Tuning an antibody Fv against an exosome protein from Thermoprotei

Target sequence: MVKVMSLNFSASCHATEDVEKVKRAMLNLIPEDLRKKVSFDEQILKGHYGNPIIRLSFNLKGEDAEKTLRHIAKNIDEISKRLLNASLNLRLELPKLYLRFSKQEAYLGKIVLEDSDDIVKVVVSFSTKKTEALIKYLEKIGLI

Starting Fv: VH: EVQLVESGGGLVQPGGSLRLSCAASGFTFSNYGMSWVRQAPGKGLEWVSVIGSDGDTDYADSVKGRFTISRHNSKNTLYLQMNSLRAEDTAVYYCARGKGYLGVWGQGTTVTVSS VL: DIVMTQSPSFLSASVGDRVTITCRASQGILNFLAWYQQKPGKAPKLLIYAANKLQSGVPSRFSGSGSGTEFTLTISSLQPEDFATYYCQQTWDQQQLTFGQGTKLEIK

In silico complex, binder last:
Amino acid sequence: MVKVMSLNFSASCHATEDVEKVKRAMLNLIPEDLRKKVSFDEQILKGHYGNPIIRLSFNLKGEDAEKTLRHIAKNIDEISKRLLNASLNLRLELPKLYLRFSKQEAYLGKIVLEDSDDIVKVVVSFSTKKTEALIKYLEKIGLI
Amino acid sequence: EVQLVESGGGLVQPGGSLRLSCAASGFTFSNYGMSWVRQAPGKGLEWVSVIGSDGDTDYADSVKGRFTISRHNSKNTLYLQMNSLRAEDTAVYYCARGKGYLGVWGQGTTVTVSS
Amino acid sequence: DIVMTQSPSFLSASVGDRVTITCRASQGILNFLAWYQQKPGKAPKLLIYAANKLQSGVPSRFSGSGSGTEFTLTISSLQPEDFATYYCQQTWDQQQLTFGQGTKLEIK
């Protein structure tokens, strides 16, 4: 039986961006009733040219993680679902699945896969390293 | 720019031990899984072990219990501790970036297990 | 373990030829397959990942196809630098990755 152990969310907030809008984008990927429970970690980094960058992150575990992955599966854009299915081998480092969502679309309440620099990264950790079991689970919840 | 450099190979007697190192540069080491792949003289490629970016490990059955993969992210270094070496472990050992697909390879270090 | 079987084991061809190498998996692996090129005395180099995606810097004369159990690496017009040994690799079972036995491509 495949279990979702955790989801880790992260995004960069660049000097020209509003931190609260980036946090909103990240929270829009999770069920509304979990949003108040989130405690953001904020890490100040130096960018390539010395400019400040804030790395925002939070982690969901256990039942909250599973609920959130099912929420993502239910609400993911159909084109994004097909893209994920076709590119799954690029995103699996078992027991982890690496997802990248458009930061701008997330702010607007849409869950859209995007392979760019301006994204919310979601690392899903599963209880299995068996590819077949994981694929069946992802099909079952409707993520692919 | 992206480089992997193996070291620590050499001649060792059966039953002996060696520790291989792989120095990584030109990329954010902590973001990538890393693998060891070996090639016996005149033979094909054989996957040996992998370590995920989070430290999770897997081993080929032929080395399980004898070899230990590890990483030191702040030193950008991958390790392979090889114990209870056998003649069939004689090979060139490659460090490679990746847990599935191996996109970057070092040039290898030679391990010879011989009396 | 997933056994990867390459065909042929040895191939002789001329510059300009179209070359096809096949790889068969002992079970279905969807598109979880990579191709590598190795020249004598050198490390392997990734050519194709996800069965048909070209690695950055690899010439467009290389292509991959297939899914499931049957996969093909094609070189559309063989160049002098393409004489090498080619390996397929399944990435489906990440606890026991396996390579094919190799295909040696030599000058005719």

The site spans the target's stretch from Asn85 to Lys96, the loop residues Lys129 and Lys130, and the helix bearing Thr131, Glu132, Ile135 and Glu139. Binder residues are labelled VH or VL, and unlabelled residues belong to the target. Numbering is sequential along each chain. All structures and outcomes here are computed by a structural model, so they are plausible but unverified. Each mutant is built on, and compared with, the best design so far, called the reference.

1. Once VH G52F and VH K99I are introduced, predicted binding weakens. In CDR-H2, VH Gly52 only grazes Glu93, whereas phenylalanine packs against Glu93 and Leu94. In CDR-H3, isoleucine still touches Glu93 but cannot donate the hydrogen bond that VH Lys99 gives the Leu94 backbone. That loss may outweigh the added packing.

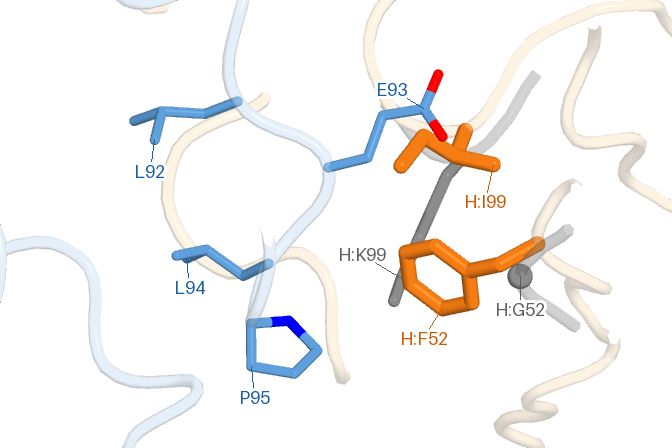
VH K99I and VH G52F beside Glu93 and Leu94, with old side chains gray, new ones orange and target residues blue. In every panel, a dashed line is a polar contact in that particular model; the text follows the consensus of the predictions, so the two can differ.

2. The binder is changed by VH D54F and VL F32L, and predicted binding suffers badly. The model cannot place this mutant reliably. In the reference, VH Asp54 forms a salt bridge with Lys96, and VL Phe32 in CDR-L1 rests against Asn89, Leu92 and Thr131. Losing either the charge or the ring could be responsible.

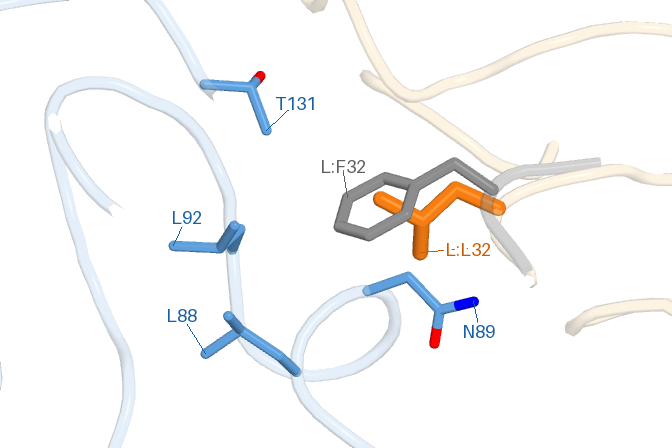
VL F32L, laid onto the reference pose, near Leu88, Asn89, Leu92 and Thr131.

3. VH G33Y and VH D54G together yield a much looser predicted binder, again without a dependable pose. VH Gly33 in CDR-H1 hydrogen-bonds to Glu93 through its backbone, so tyrosine may crowd a close approach. Glycine at VH 54 also removes the charge facing Lys96.

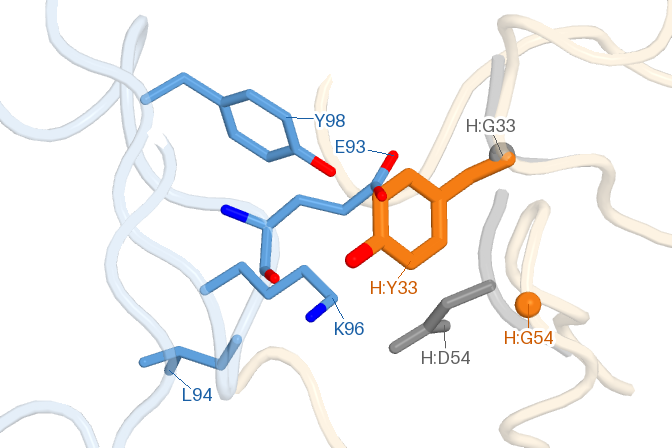
VH G33Y and VH D54G, laid onto the reference pose, near Glu93, Lys96 and Tyr98.

4. With VH G100T and VL K53L, the binder is predicted to become tighter. Neither residue at VH 100 makes steady target contact. In CDR-L2, VL Lys53 packs against Leu90, while the new leucine only brushes it. A nonpolar neighbour could suit Leu90, but the contacts do not explain the gain. Both swaps enter the reference.

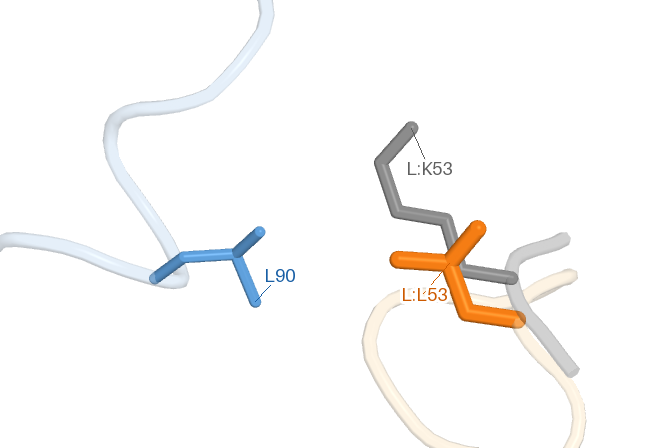
VL K53L beside Leu90.

5. VH D58S and VL W92L sharply impair predicted binding. Serine gives up the CDR-H2 salt bridge to Lys129. In CDR-L3, leucine keeps the tryptophan's backbone hydrogen bond to Thr131 and its packing on Thr131 and Glu132, but misses Ile135. Hydrogen bonds from the VH Thr57 backbone to Lys129 and from VL Gln95 to Lys130 also vanish. New packing, of VH Tyr101 on Leu90 and VL Phe32 on Ile135, apparently cannot compensate.

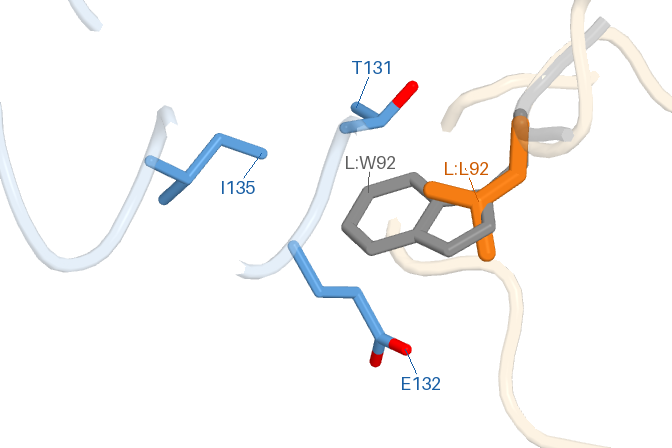
VL W92L beside Thr131, Glu132 and Ile135.

6. VH Y101V and VL W92D yield a far looser predicted binder whose placement is uncertain. In the reference, VH Tyr101 only skims Asn89 and Leu90, while VL Trp92 lies along the Thr131 helix. Aspartate would replace that broad ring with a negative charge near Glu132, making it the likelier culprit.

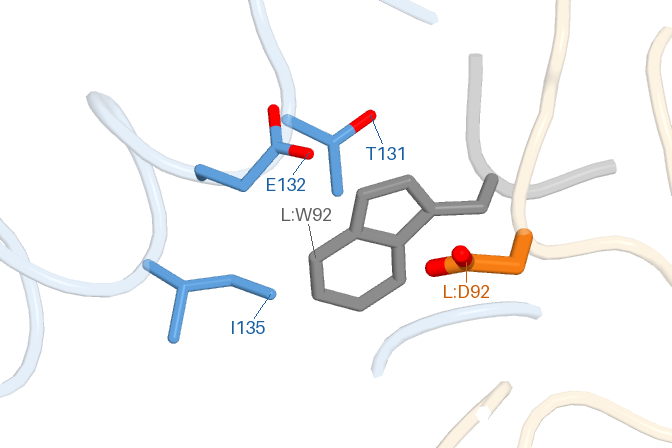
VL W92D near Thr131, Glu132 and Ile135.

7. Once VL F32W and VL T91N are introduced, predicted binding tightens. Tryptophan keeps the phenylalanine's contacts and extends to Leu88 and Ile135, plausibly covering this largely nonpolar patch better. In CDR-L3, VL Thr91 has no steady contact, but asparagine hydrogen-bonds to Asn89, while VL Asn31 loses its bonds to that residue. VH Asp54 also gains packing on Lys96. Either swap may contribute, and both are carried forward.

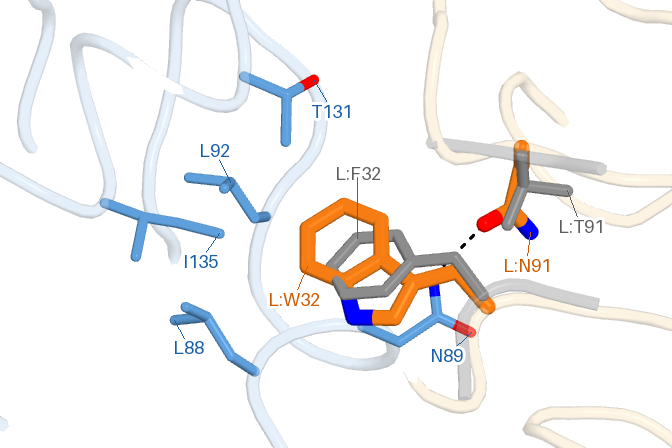
VL F32W and VL T91N among Leu88, Asn89, Leu92, Thr131 and Ile135.

8. The binder is changed by VL N91S and VL W92N. Predicted binding falls steeply, and no reliable pose emerges. Serine may be too short to reach Asn89, and asparagine lacks the tryptophan's surface for covering Thr131, Glu132 and Ile135.

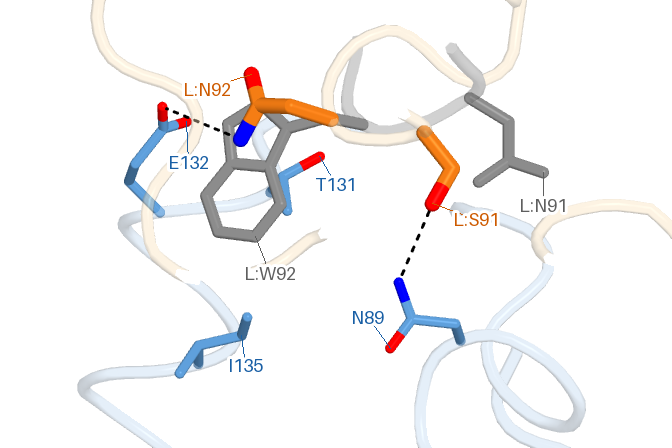
VL W92N and VL N91S near Asn89, Thr131, Glu132 and Ile135.

9. Applying VL W32S and VL Q94Y yields a much looser predicted binder, which the model cannot seat confidently. Serine would leave the patch around Leu88, Leu92 and Ile135 largely uncovered. In CDR-L3, tyrosine removes the glutamine amide that hydrogen-bonds to the backbone of Leu92 and Leu94. Either loss could be costly.

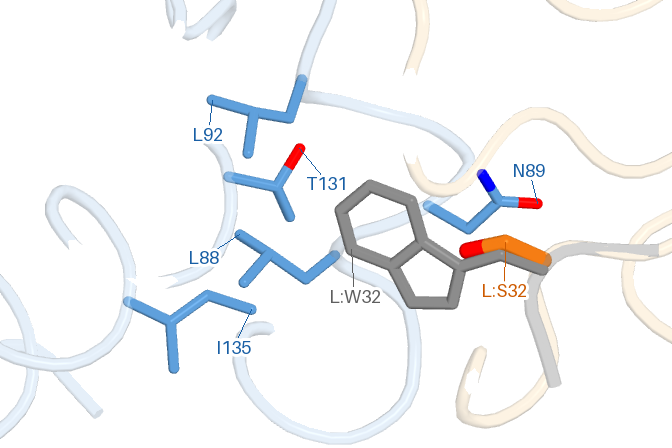
VL W32S, laid onto the reference pose, near Leu88, Asn89, Leu92, Thr131 and Ile135.

10. With VH D56Y and VL N31T, the binder becomes far weaker in the model. In CDR-H2, tyrosine packs against Lys129 where aspartate forms a salt bridge, and the VH Thr57 backbone bond to that lysine disappears. VL Asn31 only grazes Ala86 and Asn89, whereas threonine makes a backbone hydrogen bond to Asn89. Packing seems a poor substitute for charge at Lys129.

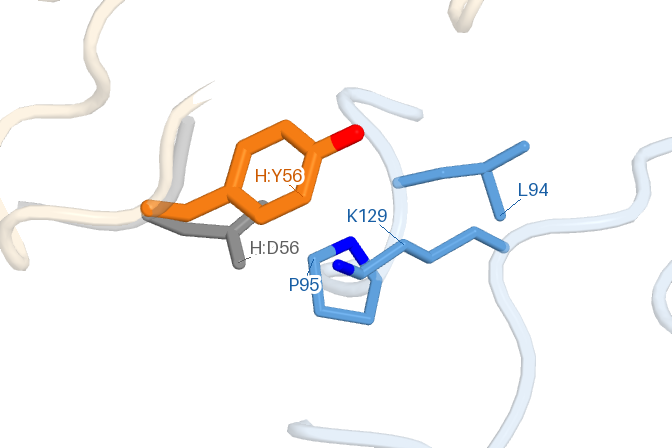
VH D56Y near Leu94, Pro95 and Lys129.

11. VH D54K and VL A50L severely impair predicted binding. Lysine still packs on Lys96, but like charges replace the salt bridge. In CDR-L2, leucine turns the alanine's faint contact with Asn89 and Leu90 into packing, and VH Tyr101 gains packing and a hydrogen bond with Asn89. The charge reversal probably outweighs these additions.

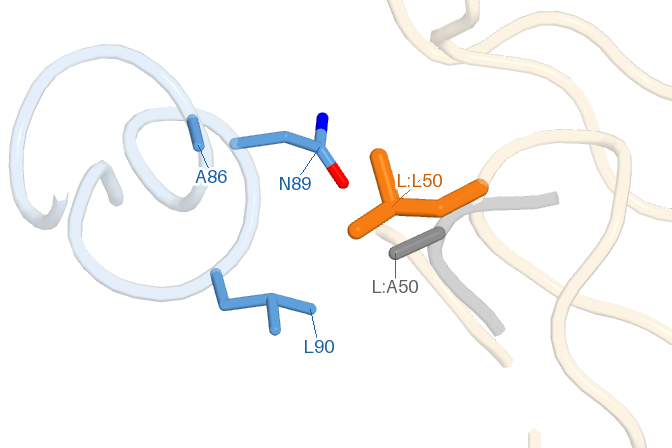
VL A50L beside Ala86, Asn89 and Leu90.

12. VH D58N and VL A50D yield a much looser predicted binder. Asparagine reduces the Lys129 salt bridge to a hydrogen bond. The new VL aspartate hydrogen-bonds to Asn89 but presses a charge against nonpolar Leu90. The pose shifts and VL Gln95 loses its bond to Lys130, so the blame is hard to divide.

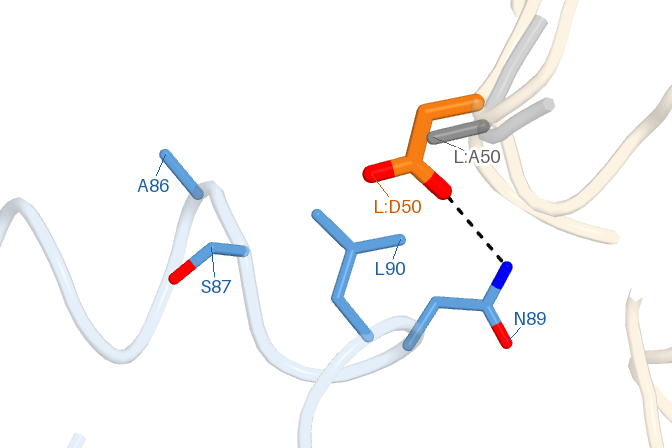
VL A50D beside Ala86, Asn89 and Leu90.

13. Once VH D54E and VH D58Q are introduced, predicted binding becomes far weaker. Glutamate preserves the Lys96 salt bridge, though not the packing, while glutamine makes no steady contact. VH Asp56 and VH Thr57 both let go of Lys129, and VL Gln95 loses its bond to Lys130. This suggests that VH Asp58 helps organize the neighbouring polar contacts.

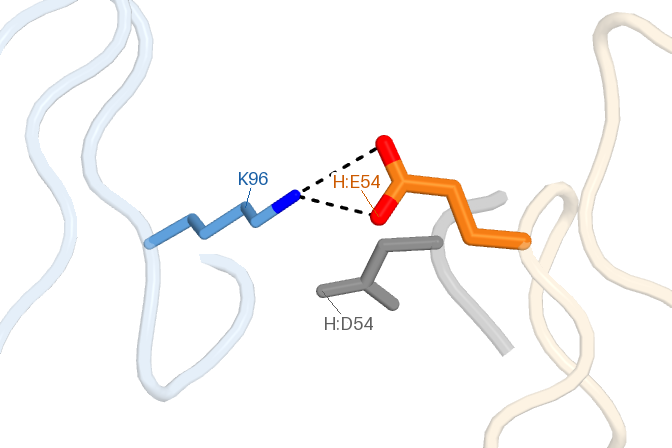
VH D54E beside Lys96.

14. The binder is changed by VH Y101R and VL L30R, and predicted binding improves. At VH 101, the tyrosine's packing on Leu90 fades to a light touch. In CDR-L1, VL Leu30 has no steady contact, but the long, positive arginine hydrogen-bonds to Asn85, packs on Ile135 and forms a salt bridge with Glu139. These contacts are the likely source of the gain. Both swaps join the reference.

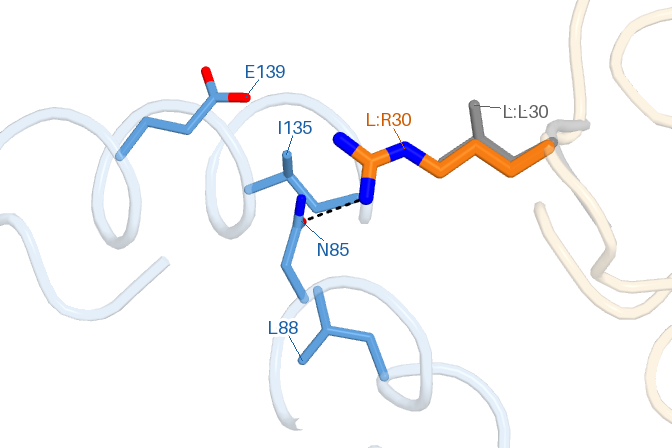
VL L30R among Asn85, Leu88, Ile135 and Glu139.

15. VH D58S and VL R30I yield a far looser predicted binder. Neither new side chain holds the target, so the arginine's contacts and the aspartate's bridge to Lys129 are lost. VH Thr57, VL Asn91 and VL Gln95 also lose their hydrogen bonds, while VL Asn31 regains a backbone bond to Asn89. Removing charged partners at both ends of the site probably explains the drop.

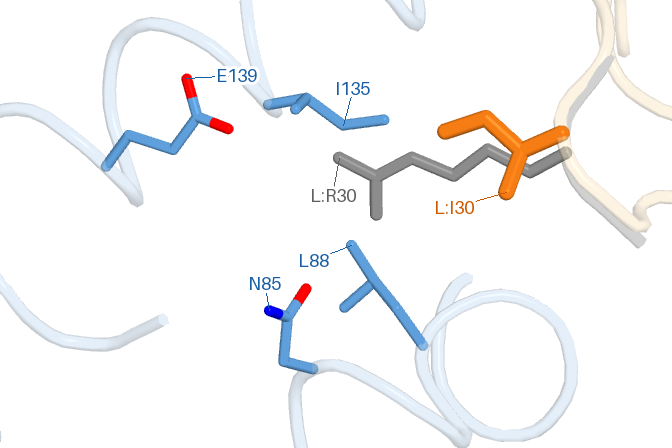
VL R30I near Asn85, Leu88, Ile135 and Glu139.

The best design overall is mutant 14, which carries VH G100T and Y101R with VL L30R, F32W, K53L and T91N. Its interface is modelled confidently, and it is predicted to bind far better than the starting Fv.

Final Fv: VH: EVQLVESGGGLVQPGGSLRLSCAASGFTFSNYGMSWVRQAPGKGLEWVSVIGSDGDTDYADSVKGRFTISRHNSKNTLYLQMNSLRAEDTAVYYCARGKTRLGVWGQGTTVTVSS VL: DIVMTQSPSFLSASVGDRVTITCRASQGIRNWLAWYQQKPGKAPKLLIYAANLLQSGVPSRFSGSGSGTEFTLTISSLQPEDFATYYCQQNWDQQQLTFGQGTKLEIK

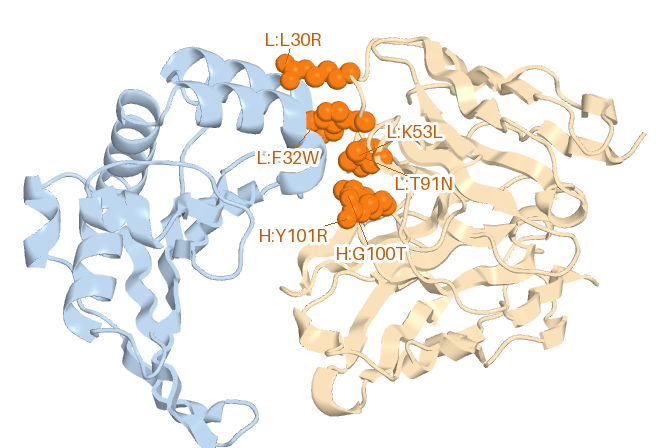
The final complex, with the target pale blue, the binder pale orange and side chains that differ from the start as orange spheres.

What does this target want? Every mutant carries paired swaps, so preferences at single positions are inferences. The predictions favor aspartates at VH 54, 56 and 58, facing Lys96 and Lys129, and arginine at VL 30, reaching Asn85 and Glu139. They favor tryptophans at VL 32 and 92, covering the surface from Leu88 and Leu92 across to Thr131 and Ile135. Polar side chains complete the fit: VL Asn91 for Asn89, VL Gln95 for Lys130, and VL Gln94 and VH Lys99 for the backbone around Leu94. Leu90 is met by VL Tyr49 and VL Leu53.

The predictions argue against neutralizing or reversing the CDR-H2 charges, shrinking the VL aromatics, or giving up salt bridges and hydrogen bonds for extra packing alone.